Interviewer: What is the target?

Designer: A DUF1934 domain-containing protein from Brevibacillus, possibly just one domain of it.

Interviewer: The target sequence is: MQNVTIQLVITHTADRQTERTELRYPGRAANRENGWYFSYTEQVEGIGEVGTILKIALSEVTLLRQGKLQMKQVFAKGKSSECHYVSPHGRFRMETYTRMLRIEREEERPAAIRTQYQLWLDGQYLGEYELDVRIDWE

The starting nanobody is: EVQLVESGGGLVQAGGSLGLSCSASGLNSPFLIMGWYRQAPGKQREFVARITLKGDTAYADTVKGRFTISRDNAKNTVYLQMNSLKPEDTAVYYCSSLDFGFRSYWGQGTLVTVSS

Modelled complex:
């Protein structure tokens, strides 16, 4: 396994207003037969430490959070995925629809991801989201 | 900076009523979910009630029919009306919220004491 820095920018747009969140975590990377796996620990305010795995396959990205906050999002262009969002706030059905997914690679290693998607929580539309991930290989 | 501040706690006799409120500051948008949790001495924090932006509510079984959650989105405020209070309702009550970025916020809590 190899050390990396994971930088994430999450942008949410609803009702013509945009909110942006920037996050930075130390992480570890492993190459496996079906893609690259990145593990890091998120510090989620109000919840604490949450173990997170980001899997980058050829045309698909999976974001998995486990622990006191549980969710699994699968990003693949033009496709929907469903999971349950579970946290101290409750258990809700989450649907993710991926409008766009771009994966940038340098020397066969992932360097950056951009995905644009829509979310629903128990059928309530939440707006338009963009996740930008940059992987800094050490 | 988002802050949640509870108010309305105090001492009340069993069978009585008490209204809690929680105001949010530092955010111009309403929250996706707002709710109430409580923690009695020596016990784990437990769910009491939650309300979504579109008004869907859920309650713990132990408070159904006695407590009512409501929200005022223009004021970024959530309320908990507690009726028919019992000594087992004694706890510190915490306001909670979830924003559209899935960030969680918690208040510092307000003490409710129900005397027998």
């Amino acid at each position: 396994m190899q050390n990396v820095t994971i930088q994430l920018v999450i942008t949410h747009t609803a009702d013509r207003q945009t909110e942006r969140t920037e996050l930075r975590y130390p992480g570890r990377a492993a190459n496996r037969e079906n893609g690259w796996y990145f593990s890091y620990t998120e510090q989620v305010e109000g919840i604490g430490e949450v173990g997170t795995i980001l899997k980058i396959a050829l045309s698909e990205v999976t974001l998995l959070r486990q622990g006191k906050l549980q969710m699994k999002q699968v990003f693949a262009k033009g496709k929907s995925s469903e999971c349950h969002y579970v946290s101290p706030h409750g258990r809700f059905r989450m649907e993710t629809y991926t409008r766009m997914l771009r994966i940038e690679r340098e020397e066969e290693r992932p360097a950056a991801i951009r995905t644009q998607y829509q979310l629903w929580l128990d059928g309530q539309y939440l707006g338009e989201y963009e996740l930008d991930v940059r992987i800094d290989w050490e | 900076e988002v802050q949640l501040v509870e108010s309305g706690g105090g001492l009340v006799q069993a069978g009585g009523s008490l209204g809690l409120s929680c105001s949010a500051s530092g955010l111009n948008s309403p929250f996706l979910i707002m709710g109430w949790y409580r923690q009695a001495p020596g016990k784990q924090r437990e769910f009491v009630a939650r309300i979504t932006l579109k008004g869907d509510t859920a309650y713990a079984d132990t408070v159904k029919g006695r407590f009512t959650i409501s929200r005022d989105n223009a004021k970024n405020t959530v309320y908990l009306q507690m009726n028919s209070l019992k000594p087992e309702d004694t706890a510190v009550y915490y306001c909670s919220s979830l924003d559209f970025g899935f960030r969680s916020y918690w208040g510092q809590g307000t003490l409710v004491t129900v005397s027998s």

Where is the site?

Designer: It spans strands carrying the target's Tyr85, Phe92, Met94, Leu119 and Leu126, and loops around its Gly46 and His89. Numbering is sequential along each chain, with no antibody scheme. All structures and binding outcomes here are computed, and none is measured.

Interviewer: What does L32I/S104T do?

Designer: The modelled interface improves, making this the template, the design that new mutations build on. In CDR1, Ile32 keeps leucine's contact with the target's Leu126 but loses Leu121. In CDR3, Thr104 retains serine's hydrogen bond to the target's His89 and adds a backbone bond with Glu45. The binder's Lys54 also gains a bond to the target's Asp122 backbone. Threonine's branching may steady the loop, but neither mutation can be credited alone.

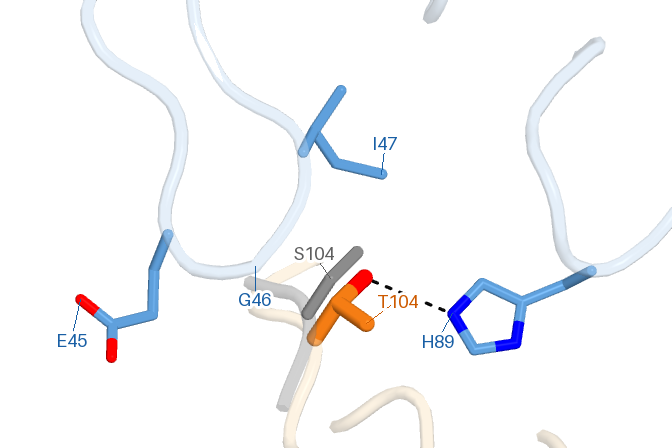
S104T beside target residues Glu45, Gly46, Ile47 and His89, with the old side chain gray, the new one orange and the target blue. In every panel, a dashed line is a polar contact in that particular model; a bond that most other predictions lack is treated as absent in the text.

Interviewer: And R50M/K54H, in CDR2?

Designer: The modelled interface deteriorates sharply, with no reliable pose. The template's Arg50 lies against the target's Phe92, and its Lys54 bonds to Asp122. Replacing both long, positive side chains may cost either interaction.

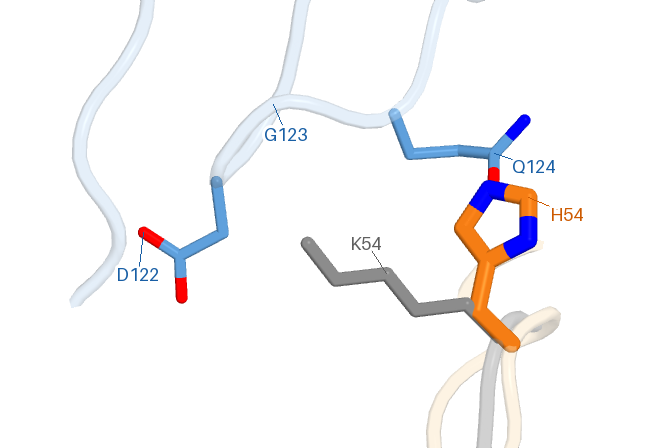
K54H laid onto the template's pose, near target residues Asp122, Gly123 and Gln124.

Interviewer: How about L53N/K54R, in the same loop?

Designer: Here the modelled interface deteriorates. Asn53 hydrogen-bonds to the target's Gln124, which leucine packed against, while Arg54 rests on Gln124 and gives up lysine's bond to Asp122. The new polar contact apparently does not repay the losses.

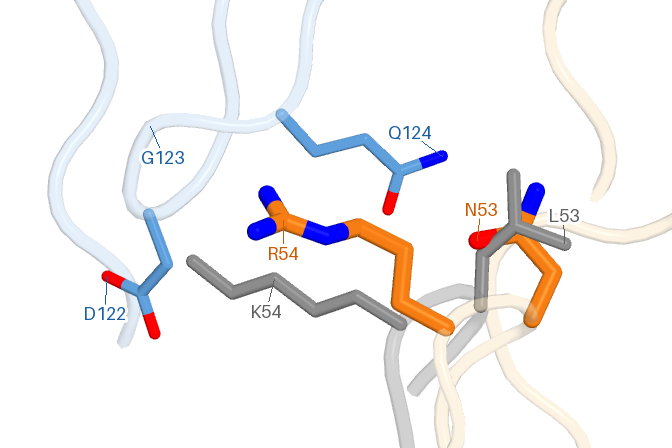
L53N/K54R with target residues Asp122, Gly123 and Gln124.

Interviewer: What happens with F102G, in CDR3?

Designer: The modelled interface deteriorates greatly, and the nanobody's placement becomes uncertain. Its Phe102 nestles among the target's Tyr85, Met94, Leu119 and Leu126. Glycine probably leaves that hydrophobic patch unfilled and loosens the loop.

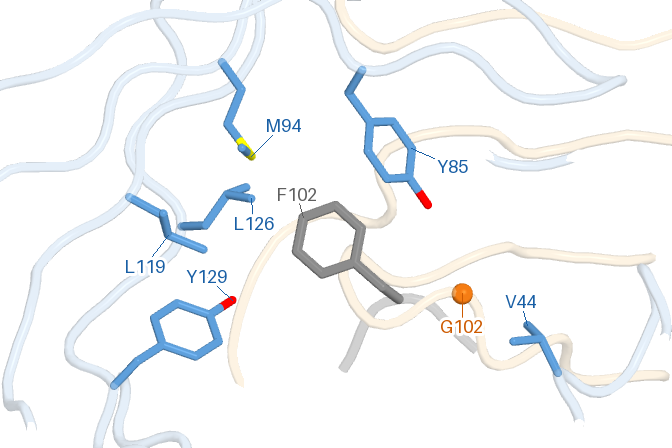
F102G with target residues including Tyr85, Met94, Leu119 and Leu126.

Interviewer: And S97D/F100L, also in CDR3?

Designer: It deteriorates badly, leaving no trustworthy model of the complex. The template's Ser97 only grazes the target's His89, whereas its Phe100 packs against His12 and Leu126 and bonds through its backbone to Tyr129. Either the added charge or the missing ring could be responsible.

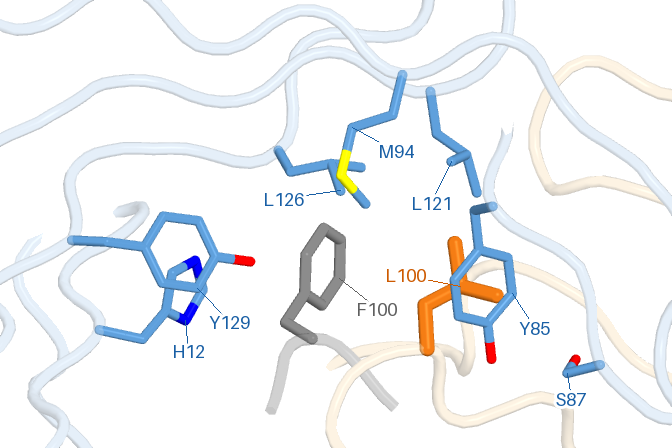
F100L laid onto the template's pose, near target residues including His12, Leu126 and Tyr129.

Interviewer: What about L53Y/F100L?

Designer: Again the modelled interface deteriorates severely, without a dependable pose. Tyrosine adds bulk where the binder's Leu53 meets the target's Gln124. Sharing F100L with the previous round casts suspicion on the lost ring, but does not isolate it.

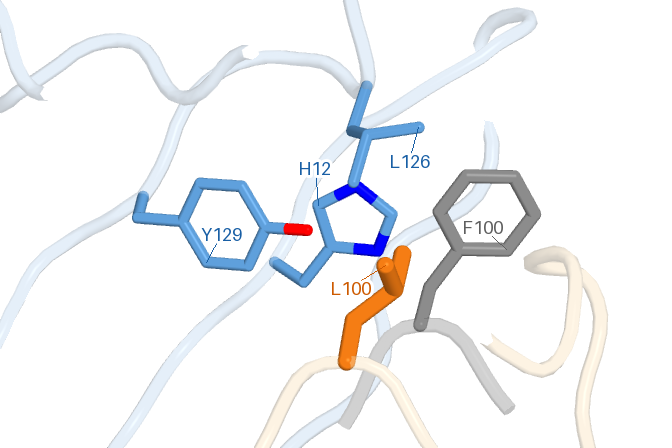
F100L with target residues His12, Leu126 and Tyr129.

Interviewer: How does F100Y/F102M fare?

Designer: The modelled interface deteriorates markedly. Tyr100 preserves phenylalanine's contacts and adds a hydrogen bond to the target's Gln124. Met102 still touches the target's Tyr85 and Leu126 but loses Met94 and Leu119. A flexible chain may fill that patch less well than a ring, though tyrosine could share the blame.

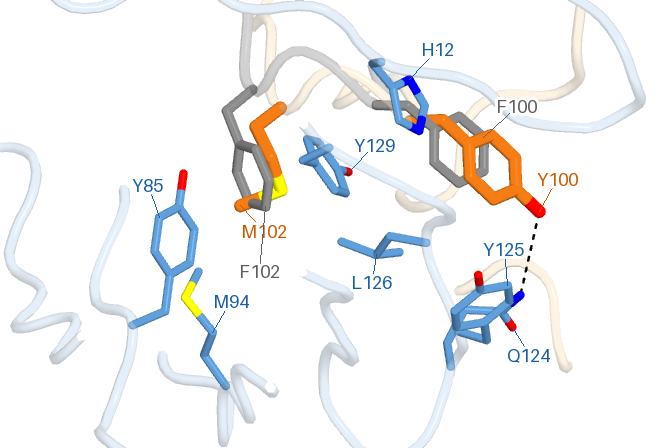
F100Y/F102M with target residues including His12, Tyr85, Met94, Gln124 and Leu126.

Interviewer: Back in CDR1, what does I32E do?

Designer: It brings a large deterioration, and no pose is credible. The template's Ile32 leans on the target's Leu126, and a charged carboxylate is probably costly to shield from water against that greasy surface.

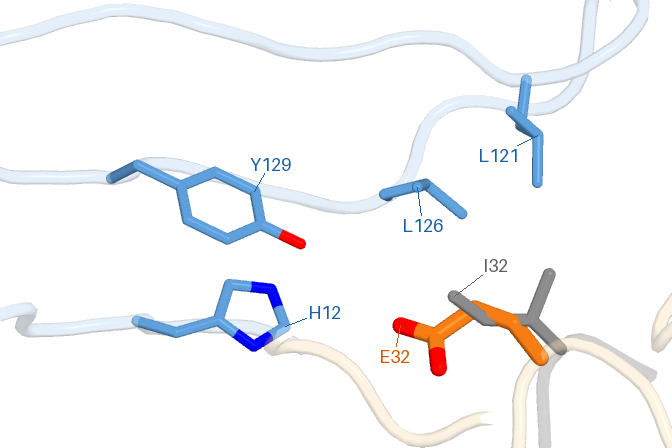
I32E with target residues His12, Leu121, Leu126 and Tyr129.

Interviewer: And I33A/F100V?

Designer: The modelled interface deteriorates steeply, with the pose unresolved. In CDR1, the template's Ile33 covers the target's His89 and Phe92. Shrinking it along with Phe100 presumably removes packing in separate places, whose costs cannot be told apart.

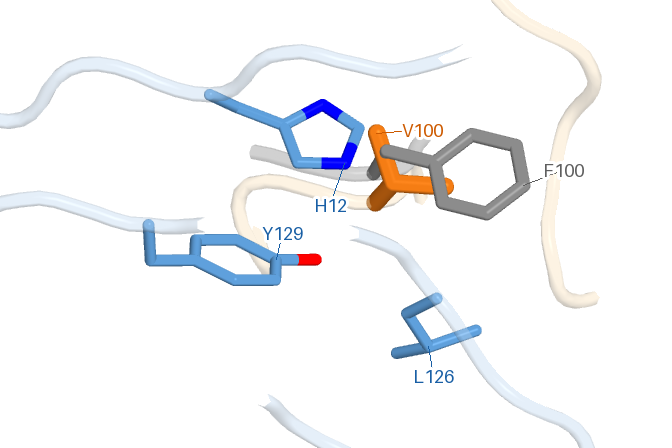
F100V with target residues His12, Leu126 and Tyr129.

Interviewer: What about R50K?

Designer: Although the charge is kept, the modelled interface deteriorates heavily. Lys50 merely brushes the target's His89 and Phe92, and the binder's Lys54 loses its bond to Asp122. Arginine's flat guanidinium group may suit the Phe92 ring in a way that lysine's amine cannot.

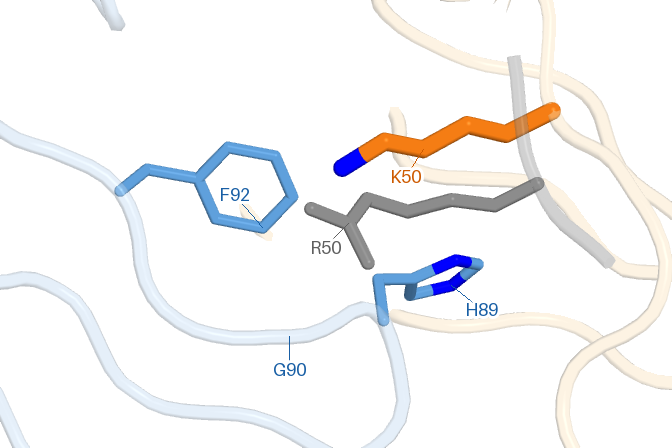
R50K with target residues His89, Gly90 and Phe92.

Interviewer: And S97Y, in CDR3?

Designer: The modelled interface deteriorates. Like serine, Tyr97 hardly reaches the target's His89. The binder's framework residues Tyr37 and Trp106 gain packing on the target's Pro88, while the bond to Asp122 goes. The ring may nudge its neighbours, but the contacts give no clear cause.

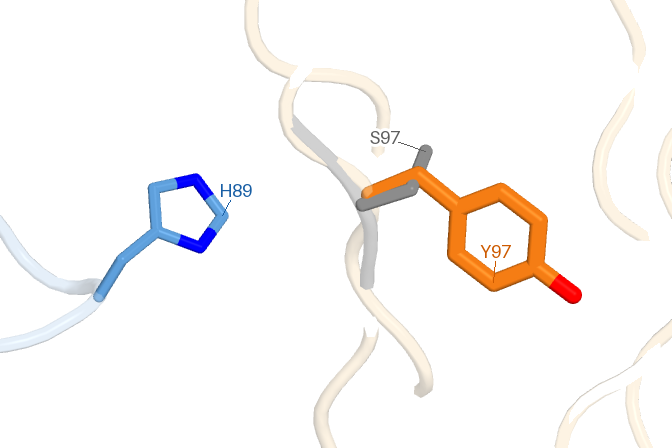
S97Y with the target's His89.

Interviewer: What comes of T104F?

Designer: A large deterioration of the modelled interface. Phe104 packs on the target's Ile47, Pro88 and His89, but threonine's hydrogen bonds to Glu45 and His89 disappear. So does the salt bridge from the binder's Arg103 to the target's Glu19. The ring seems too bulky to preserve those bonds.

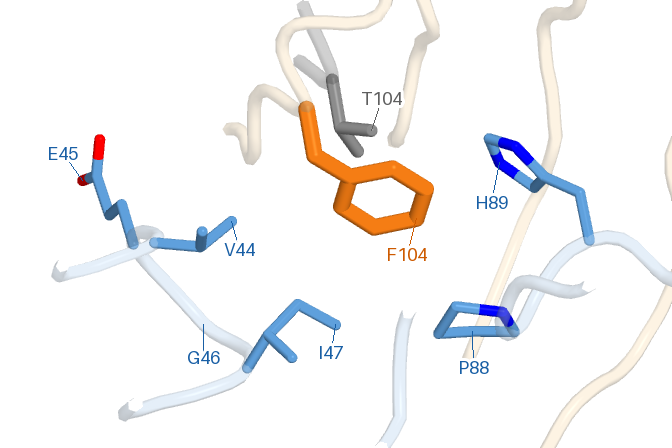
T104F with target residues including Glu45, Ile47, Pro88 and His89.

Interviewer: And R50G, in CDR2?

Designer: The modelled interface deteriorates substantially, and the pose shifts. Gly50 has none of arginine's contact with the target's Phe92. The binder's Thr52 moves against that ring, but its Tyr37 loses a bond to the target's Pro88 backbone and its Phe100 leaves His12. Taken with R50K, this suggests arginine helps seat the nanobody.

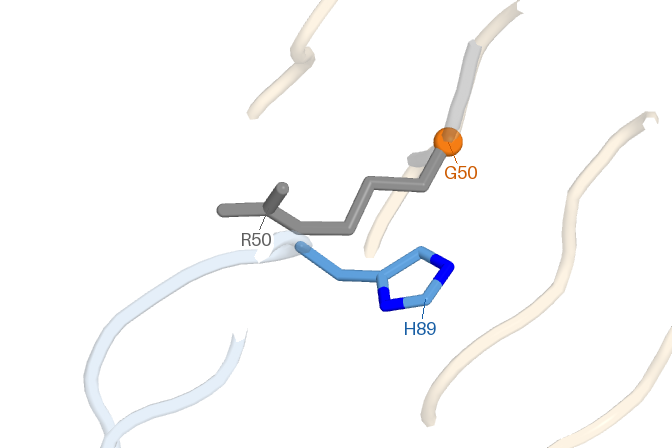
R50G near the target's His89, with the old binder laid onto the new pose.

Interviewer: How does L98T/T104R do in CDR3?

Designer: The modelled interface deteriorates drastically, and no pose can be trusted. The template's Leu98 packs against the target's Tyr85 and His89, where threonine offers less hydrophobic surface. Arginine may also crowd the space that Thr104 occupies. Either could explain it.

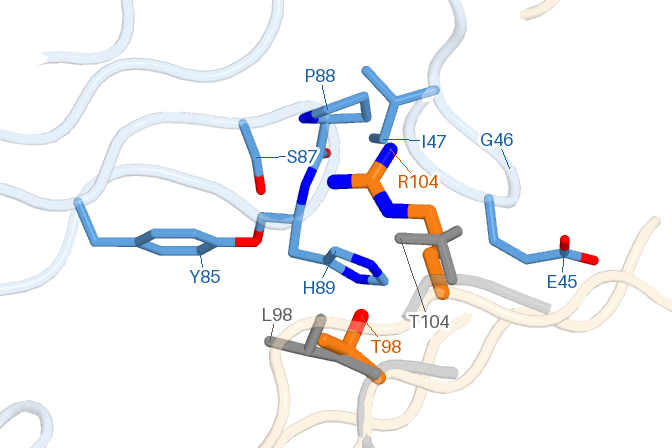
L98T/T104R laid onto the template's pose, near target residues including Glu45, Ile47, Tyr85 and His89.

Interviewer: What about T104Y?

Designer: It deteriorates considerably. Tyr104 reaches the target's Val44 and Leu69 and hydrogen-bonds to Tyr85 and Ser87. Yet threonine's bonds to Glu45 and His89 are gone, as is the bond from the binder's Trp106 to the target's Gly46 backbone. As with phenylalanine, staying close to this target loop appears to matter more than extra reach.

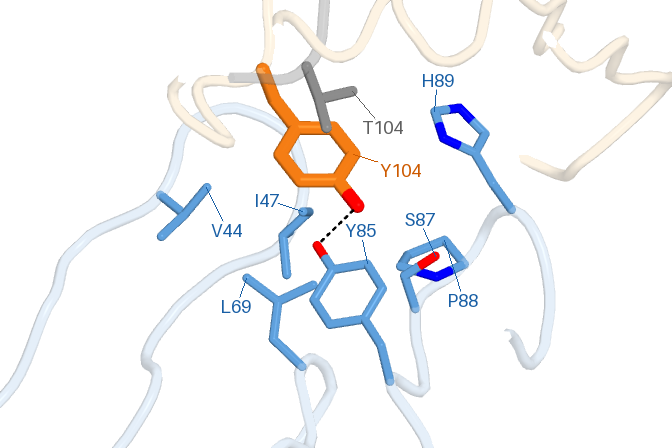
T104Y with target residues including Val44, Leu69, Tyr85, Ser87 and His89.

Interviewer: And S97H/L98D?

Designer: The modelled interface deteriorates strongly, in a shifted pose. His97 makes no lasting contact, and Asp98 only skims the target's Ile47 and Tyr85, losing leucine's packing. A charge likely suits that surface poorly, although histidine may contribute.

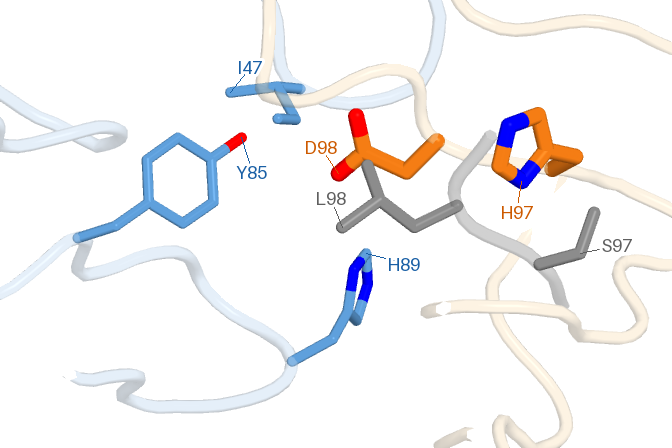
S97H/L98D with target residues Ile47, Tyr85 and His89.

Interviewer: What does L27Y do in CDR1?

Designer: The modelled interface improves, and this becomes the template. Tyr27, like leucine before it, makes only glancing contact with the target's Glu19, so the contacts do not explain the gain.

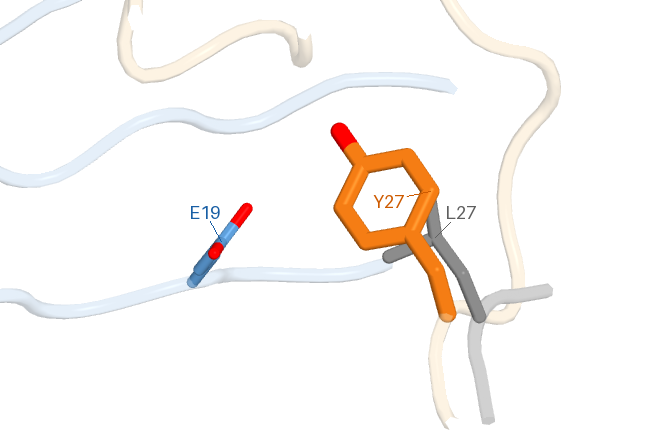
L27Y with the target's Glu19.

Interviewer: And F102G/Y105L, in CDR3?

Designer: The modelled interface deteriorates sharply, with no convincing pose. The template's Tyr105 rests on the target's Glu45, but F102G was already very damaging alone, so this says little about leucine.

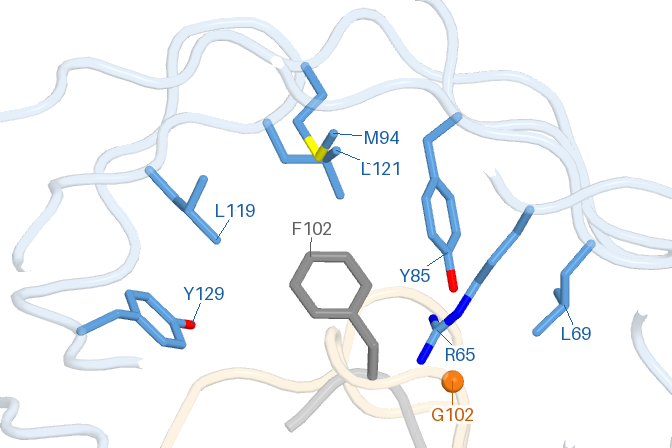
F102G with target residues including Tyr85, Met94, Leu119 and Leu121.

Interviewer: Which design comes out best?

Designer: The one carrying L27Y/L32I/S104T. Its modelled interface is confidently predicted and greatly improved over the start. Its sequence is: EVQLVESGGGLVQAGGSLGLSCSASGYNSPFIIMGWYRQAPGKQREFVARITLKGDTAYADTVKGRFTISRDNAKNTVYLQMNSLKPEDTAVYYCSSLDFGFRTYWGQGTLVTVSS

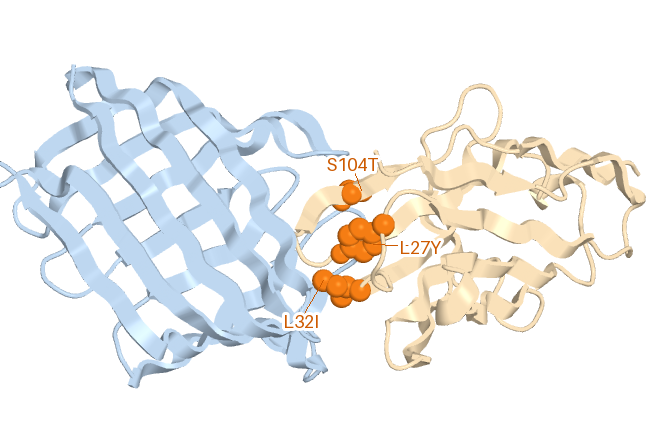
The final complex, with the target pale blue, the binder pale orange and side chains differing from the start as orange spheres.

Interviewer: So what does this target want from a binder?

Designer: The predictions favor a hydrophobic CDR3 core, above all Phe102 against the target's Tyr85, Met94, Leu119 and Leu126. The binder's Leu98 and Phe100 flank it, though both change only in paired mutations, so their importance is less certain. At binder position 104, they favor a small hydroxyl-bearing residue that bonds to the target's His89 and lets the backbone pair with Glu45 and Gly46.

Elsewhere on the binder, they favor arginine at 50 against the target's Phe92, an aliphatic residue at 32 against its Leu126, and tyrosine at 27 for unclear reasons. More tentatively, they support keeping the binder's Ile33, Leu53 and Lys54. They argue against a negative charge at 32, rings at 97 or 104, and removing the side chain at 50 or 102. Added contacts are no predicted benefit when they displace the existing backbone hydrogen bonds.